# Mutating a nanobody against ribosomal protein uL30

A proline sits in a loop just past the end of a helix, its rigid ring flanked by a threonine and a tyrosine. It is the landmark of the site considered here, on the large ribosomal subunit protein uL30 of Methanoculleus marisnigri. The binder was a nanobody of 123 residues. All structures and binding outcomes below were estimated by computation, and none was measured.

Target sequence: MYAVVQVRGVVKTNHEIKDTLKMLRLHHVNHCVLVPDTPAYLGMIRKVKDFVAYGEVDKDTLATLLRTRGRLTGDEKLTDEYVRAHTPYADIDEFAAALCDGEMSFRDLVEIKPVLRLHPPRKGYKTIKRTFQQGGALGYYGPQINDLLYKMR

Starting nanobody: QVQLQESGGGLVQAGDSLRLSCAASGRNFKLYIVGWFRQAPGKEREFVAASGRDNEIADSVKGRFTISRNNAKNTVYLQMNSLKPEDTAVYYCVAIRYANARDYEDPSDYAYWGQGTQVTVSS

Modelled complex:
């Protein structure tokens, strides 16, 4: 399971990049989506690598984001009560674990918004002109994506 | 929406075992409580088992029947051991979303029903 965060705006970019971000449901800076680790999704991420940060999200970080940023289609907060009532899981912690393990897809629950609108990261992004490996904000973070996501809760 | 199809029914002798399968088609199978009802001739529909957050088994078959679930295959199984003539009935697979469930033992609680499979246990 990858988390993919839009780090840069797309105002003067080609249509292929805009179309790929749209297919990922990424329309704004600081929006985050969860995608499976498949060749198709990795191909989409590569096309937009200069506009996103991504990596393997863990269950504890995802649970934190769901509690702080999870929304239903009516813009009400996602709650443990909702999860218990609508899913086989007792709470958000179990639901997050199931998402990370691939037992559940974010799209299996039509009433949960599939995009997390995150807070800007505490102390800002590093430079948006370089990759994470180069000391910047872009591209593949591996498991260190969880440090960025936590700053965006 | 789900569609349910039972299989595995048939004629068996008392004391035999039989395994019923319920295959579901449609999306989001893992969001459904799936279970079994049975109806003997001239009798009302009777709860047998449900696979939800916890598995539930009717007292009349507890210890003989078990229910199991494979979400990867969209399938629920009813394992029926030590069958008795009184287990003879049409067995229906049933389903409802977690959000709509109130009483798993009430047949009116279930929105989706299979066509049923006949189980006959001869003495």
């Amino acid at each position: 399971m990858y988390a993919v965060v839009q780090v840069r705006g797309v105002v003067k970019t080609n249509h292929e990049i805009k179309d790929t971000l749209k297919m990922l449901r990424l329309h704004h800076v600081n929006h985050c989506v969860l995608v499976p680790d498949t060749p198709a999704y990795l191909g989409m991420i590569r096309k937009v690598k200069d506009f996103v940060a991504y990596g393997e999200v863990d269950k504890d970080t995802l649970a934190t984001l769901l509690r702080t940023r999870g929304r239903l289609t009516g813009d009400e907060k996602l709650t443990d009560e909702y999860v218990r009532a609508h899913t086989p899981y007792a709470d958000i912690d179990e639901f997050a674990a199931a998402l990370c393990d691939g037992e559940m897809s974010f799209r299996d629950l039509v009433e949960i918004k599939p995009v997390l609108r995150l807070h800007p990261p505490r102390k800002g992004y590093k430079t948006i002109k370089r990759t994470f490996q180069q000391g910047g904000a872009l591209g593949y973070y591996g498991p260190q994506i969880n440090d960025l996501l936590y700053k965006m809760r | 929406q789900v569609q349910l199809q039972e299989s595995g029914g048939g004629l068996v002798q008392a004391g035999d075992s039989l395994r019923l399968s319920c295959a579901a088609s449609g999306r989001n199978f893992k969001l459904y409580i799936v279970g079994w009802f049975r109806q003997a001739p001239g009798k009302e529909r009777e709860f047998v088992a449900a696979s939800g957050r916890d598995n539930e088994i009717a007292d009349s078959v507890k210890g003989r029947f078990t229910i199991s679930r494979n979400n990867a295959k969209n399938t629920v199984y009813l394992q029926m051991n030590s069958l008795k003539p009184e287990d003879t009935a049409v067995y229906y697979c049933v389903a409802i979303r977690y959000a709509n469930a109130r009483d798993y033992e009430d047949p009116s609680d279930y929105a989706y029903w299979g066509q049923g499979t006949q189980v006959t246990v001869s003495s």

Numbering runs sequentially along each chain, without an antibody numbering scheme. The target's proline is P88, within a stretch from R84 to A90. A second stretch, including the acidic E103 and D108 and the nonpolar M104, L109 and V110, completes the site.

The starting nanobody could not be placed on the target with confidence. Each mutant was compared with the parent sequence, meaning the best design up to that point. All mutations were in the nanobody's binding loops, CDR1, CDR2 and CDR3.

## A99→D

A99→D, in CDR3, gave a poorer predicted binder and was dropped. It replaced a methyl group with a negatively charged side chain. Neither sequence had a reliable pose, so contacts could not explain the difference.

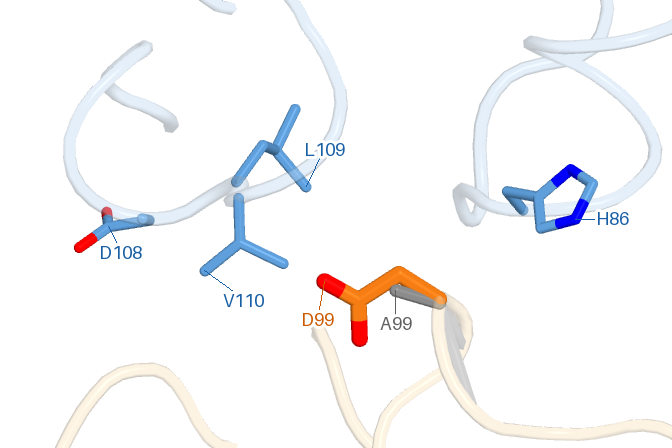
A99→D near target H86, D108, L109 and V110, with the old binder laid onto the new pose; in the close-ups, old side chains are gray, new ones orange and target residues blue. Each close-up shows one of several predicted models, with close polar atoms joined by dashes; some don't hold up in repeat predictions, and the text doesn't count them.

## N28→G/L31→V/R53→K

The mutant N28→G/L31→V/R53→K was also a poorer predicted binder, leaving the starting sequence as parent. It trimmed two CDR1 side chains and exchanged one positive residue for another in CDR2. The pose remained uncertain, and no single mutation could be blamed.

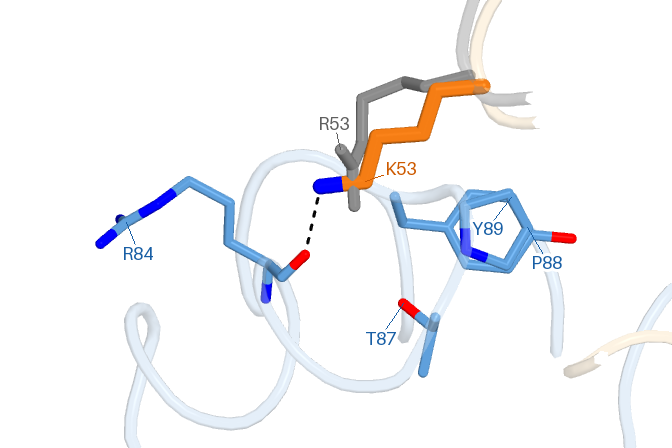
R53→K, shown with target R84, T87, P88 and Y89.

## R53→H

On its own, R53→H made a poorer predicted binder and was not kept. A long, charged side chain in CDR2 became a compact, mostly neutral ring, but there was still no dependable model of the complex to interpret.

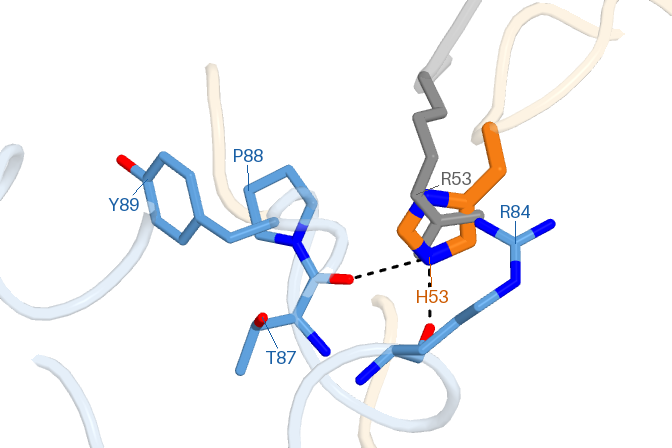
R53→H, shown with target R84, T87, P88 and Y89.

## N28→K/R53→H/D54→E

N28→K/R53→H/D54→E produced a better predicted binder, which became the parent sequence. A credible pose now appeared. In CDR1, K28 lay against target D108 and formed a salt bridge with it. In CDR2, H53 hydrogen-bonded to the backbone of target R84 and T87 and rested against R84 and P88, while E54 only grazed R84.

Histidine suits such a spot because its ring offers both a flat face and hydrogen-bonding nitrogens. Yet it had not helped alone, so the gain seemed to need one or both accompanying mutations.

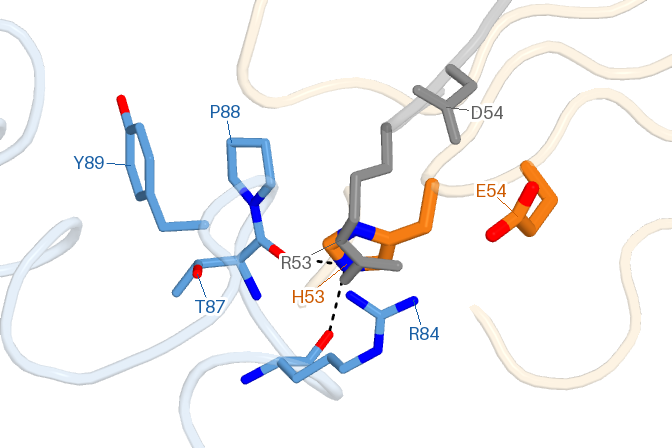
R53→H and D54→E, shown with target R84, T87, P88 and Y89.

## H53→A/R97→M

A far poorer predicted binder resulted from H53→A/R97→M, and it was discarded. In the parent sequence, H53 engaged the target's R84–P88 stretch, while R97 in CDR3 made a salt bridge with target D108 and a hydrogen bond to its backbone. Neither alanine nor methionine can supply those polar side-chain interactions, and the pose became unreliable. Two attachment points were removed together, so their shares of the loss were unknown.

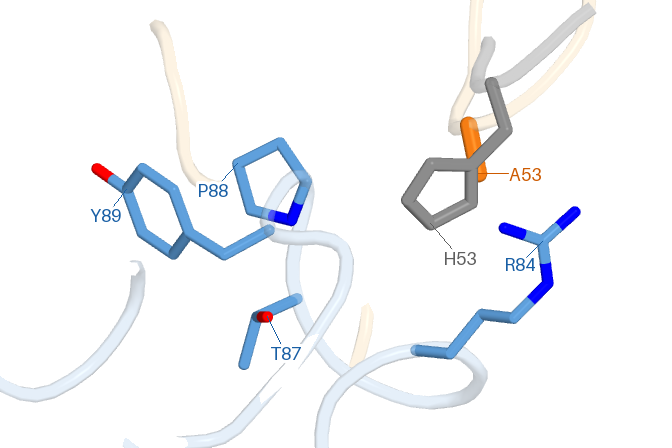
H53→A, shown with target R84, T87, P88 and Y89.

## K30→H

With K30→H in CDR1, the nanobody was a better predicted binder, and the mutation was carried forward. K30 had touched target Y89 and E103, forming a salt bridge with the latter. H30 stayed against E103 but hydrogen-bonded to its backbone instead.

Giving up a salt bridge can be worthwhile. An exposed ion pair competes with water and restrains a flexible lysine, so the shorter, stiffer histidine may have made its contact at less cost.

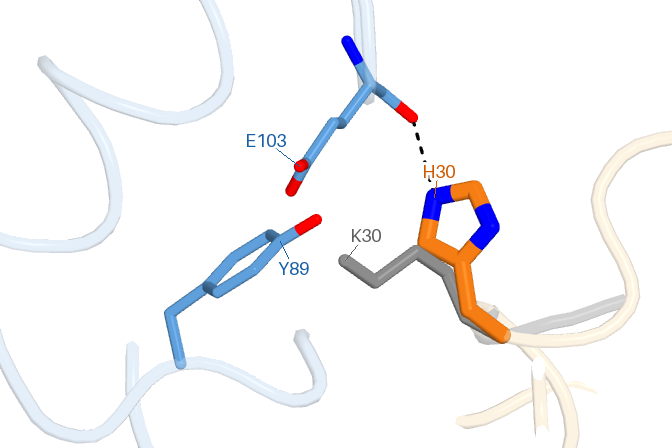
K30→H, shown with target Y89 and E103.

## A99→D with H30 and H53 present

In this background, A99→D was a much poorer predicted binder and was set aside. A99 had formed a backbone-to-backbone hydrogen bond with target H86, whereas the mutant could not be positioned reliably. Aspartate retains the backbone groups needed for that bond, so the likely difficulty was accommodating a larger, charged side chain so close to the target.

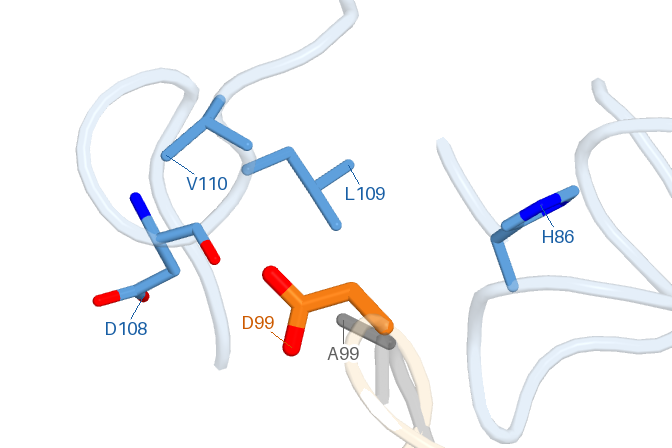
A99→D, shown with target H86, D108, L109 and V110.

## N100→Y

The CDR3 mutation N100→Y yielded a better predicted binder and joined the parent sequence. N100 had made no consistent contact, but Y100 reached target V110. An aromatic ring can cover a valine's nonpolar surface in a way that a small amide cannot. Nanobody R97 also recovered its hydrogen bond to the backbone of target D108, so part of the benefit may have come from a shift in the loop.

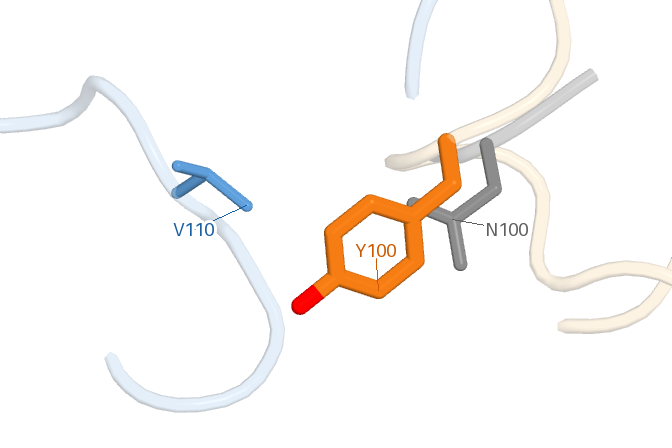
N100→Y, shown with target V110.

## R97→K/E105→R

R97→K/E105→R, both in CDR3, was a better predicted binder and became the parent sequence. R97 had leaned against target D108 and bonded to its backbone, yet K97 had no persistent target contact. Nanobody position 105 had none before or after.

The contacts did not explain this gain. A more positive nanobody might have suited the acidic part of the site, or the loop's shape might have changed. The result did show that the arginine's contacts with D108 were dispensable in this background.

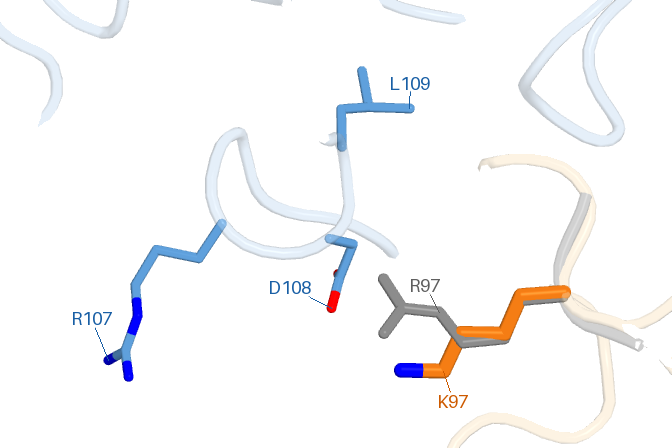
R97→K, shown with target R107, D108 and L109.

## A99→D with K97, Y100 and R105 present

Here A99→D again made a poorer predicted binder, so alanine stayed. D99 preserved the alanine's backbone hydrogen bonds with target H86 and its contact with L109. It even added hydrogen bonds to H86 and to the backbone of V110. Elsewhere, however, nanobody E54 lost the salt bridge it had by then formed with target R84.

Extra hydrogen bonds were thus no guarantee of improvement. Aspartate was disfavored in every background tested, perhaps because stripping water from a carboxylate cost more than any new bonds returned.

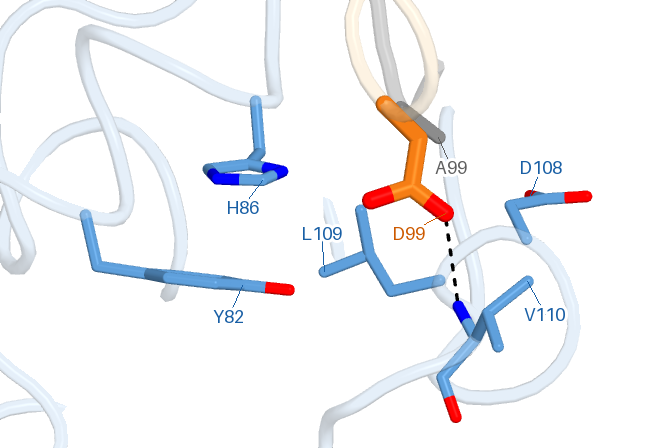
A99→D, shown with target Y82, H86, D108, L109 and V110.

## H53→Q

H53→Q left the nanobody a far poorer predicted binder and was rejected. H53 had bonded to the backbone of target R84 and T87 while lying against R84, P88 and Y89. Q53 bonded to the backbone of T87, P88 and Y89, but stayed closely packed only with P88.

Glutamine therefore offered hydrogen bonds while losing the hold on R84 and the packing against Y89. This single mutation suggested that the shape of the histidine ring mattered along with its polarity.

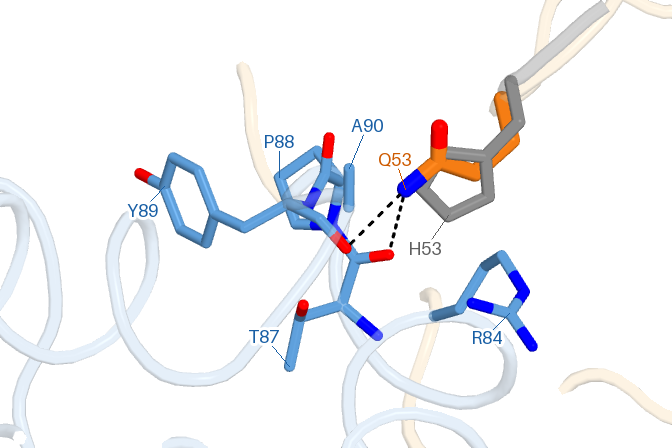
H53→Q, shown with target R84, T87, P88, Y89 and A90.

## Y98→F

Y98→F, in CDR3, was a poorer predicted binder, and tyrosine was retained. Both rings lay against target H86, T87 and P88, so the contacts did not account for the loss. The missing hydroxyl may have interacted with water or supported the loop's conformation.

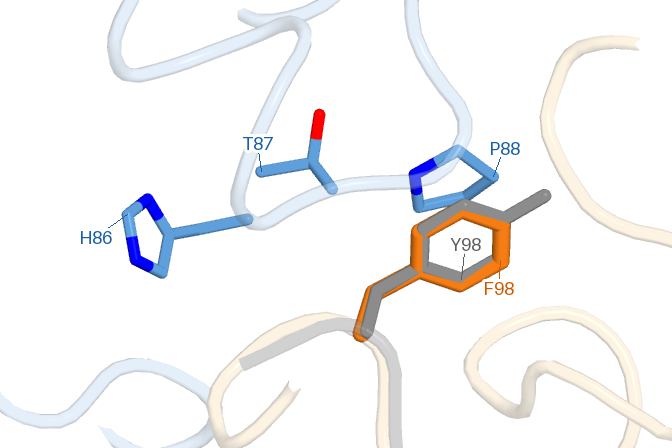
Y98→F, shown with target H86, T87 and P88.

## H30→K/H53→R/Y100→N

Restoring three starting residues through H30→K/H53→R/Y100→N gave a far poorer predicted binder, which was not pursued. K30 exchanged the histidine's backbone bond to target E103 for a salt bridge. R53 still touched target R84 and P88, but lost the backbone hydrogen bonds and the contact with Y89. N100 merely brushed target V110.

The loss agreed with the earlier gains from H30 and Y100, although this mutant could not apportion it among the three positions.

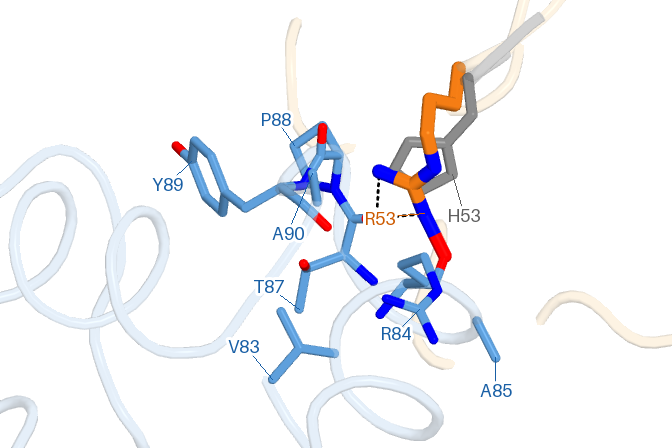
H53→R, shown with target V83, R84, A85, T87, P88, Y89 and A90.

## L31→G

The mutant L31→G was a much poorer predicted binder, so leucine remained in CDR1. L31 had nestled against target P88, M104 and D108, bridging both stretches of the site. With glycine there was no trustworthy pose. Removing the side chain probably left a gap at the center of the interface and may also have loosened the loop.

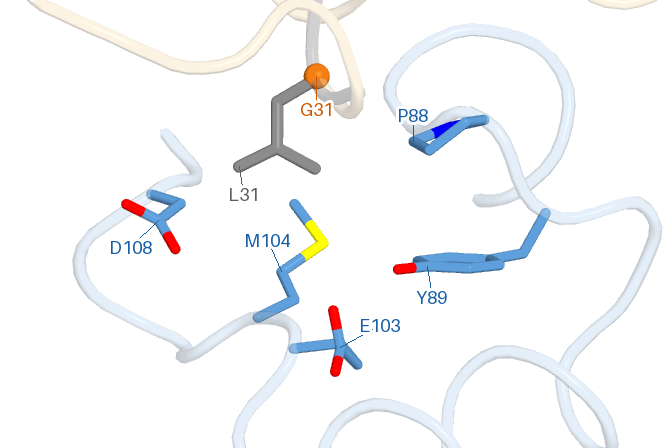
L31→G near target P88, Y89, E103, M104 and D108, with the mutant laid onto the earlier design's pose.

## H53→Q/Y98→R/Y100→I

H53→Q/Y98→R/Y100→I was a far poorer predicted binder and left the parent sequence unchanged. It removed the rings that met target R84–Y89 and V110, and no convincing pose remained. Since H53→Q alone had caused a large loss, this result said little about R98 or I100 individually.

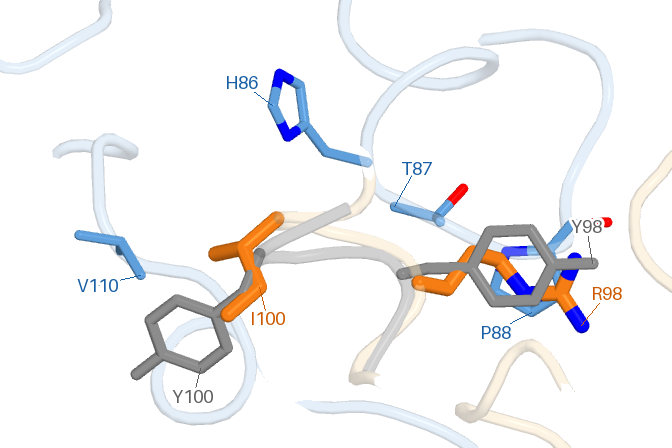
Y98→R and Y100→I near target H86, T87, P88 and V110, with the mutant laid onto the earlier design's pose.

## Y98→K/Y100→F

Y98→K/Y100→F made a far poorer predicted binder and was not adopted. Y98 had covered target H86, T87 and P88, and Y100 had met V110, but the mutant's placement was uncertain. Replacing a broad ring with a flexible, charged lysine was the more drastic change and the likelier cause, though neither mutation was tested alone.

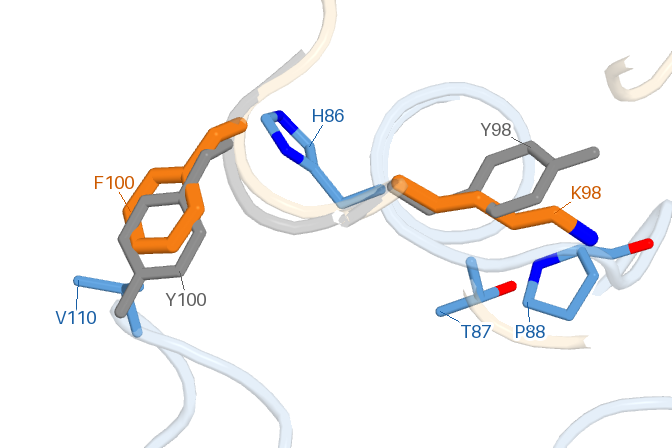
Y98→K and Y100→F near target H86, T87, P88 and V110, with the mutant laid onto the earlier design's pose.

## The resulting design and what the target wants

The best design carried N28→K/K30→H/R53→H/D54→E/R97→K/N100→Y/E105→R. It was a far better predicted binder than the starting nanobody, with a modelled interface of moderate confidence.

Final nanobody: QVQLQESGGGLVQAGDSLRLSCAASGRKFHLYIVGWFRQAPGKEREFVAASGHENEIADSVKGRFTISRNNAKNTVYLQMNSLKPEDTAVYYCVAIKYAYARDYRDPSDYAYWGQGTQVTVSS

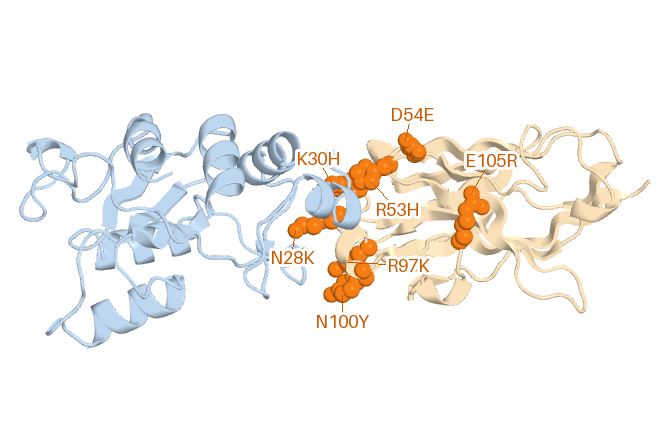
The whole final complex, with the target pale blue, the binder pale orange and side chains that differ from the start as orange spheres.

The predictions favored surrounding target P88 with three nanobody side chains: a nonpolar leucine at 31 that also reached M104, a histidine at 53 that combined packing with backbone hydrogen bonds, and a tyrosine at 98. Beside them, they favored a small, uncharged alanine at 99, whose backbone paired with target H86, a tyrosine at 100 against V110, and a histidine at 30 bonded to the backbone of E103.

Nanobody K28 and E54 supplied charges complementary to target D108 and R84, though neither was tested alone. K97 and R105 were favored as a pair, without lasting target contacts.

The predictions argued against aspartate at nanobody position 99, glycine at 31, glutamine at 53 and even phenylalanine at 98. Overall, they favored close-fitting side chains and bonds to the target's backbone, and an added hydrogen bond or salt bridge did not by itself make a better predicted binder.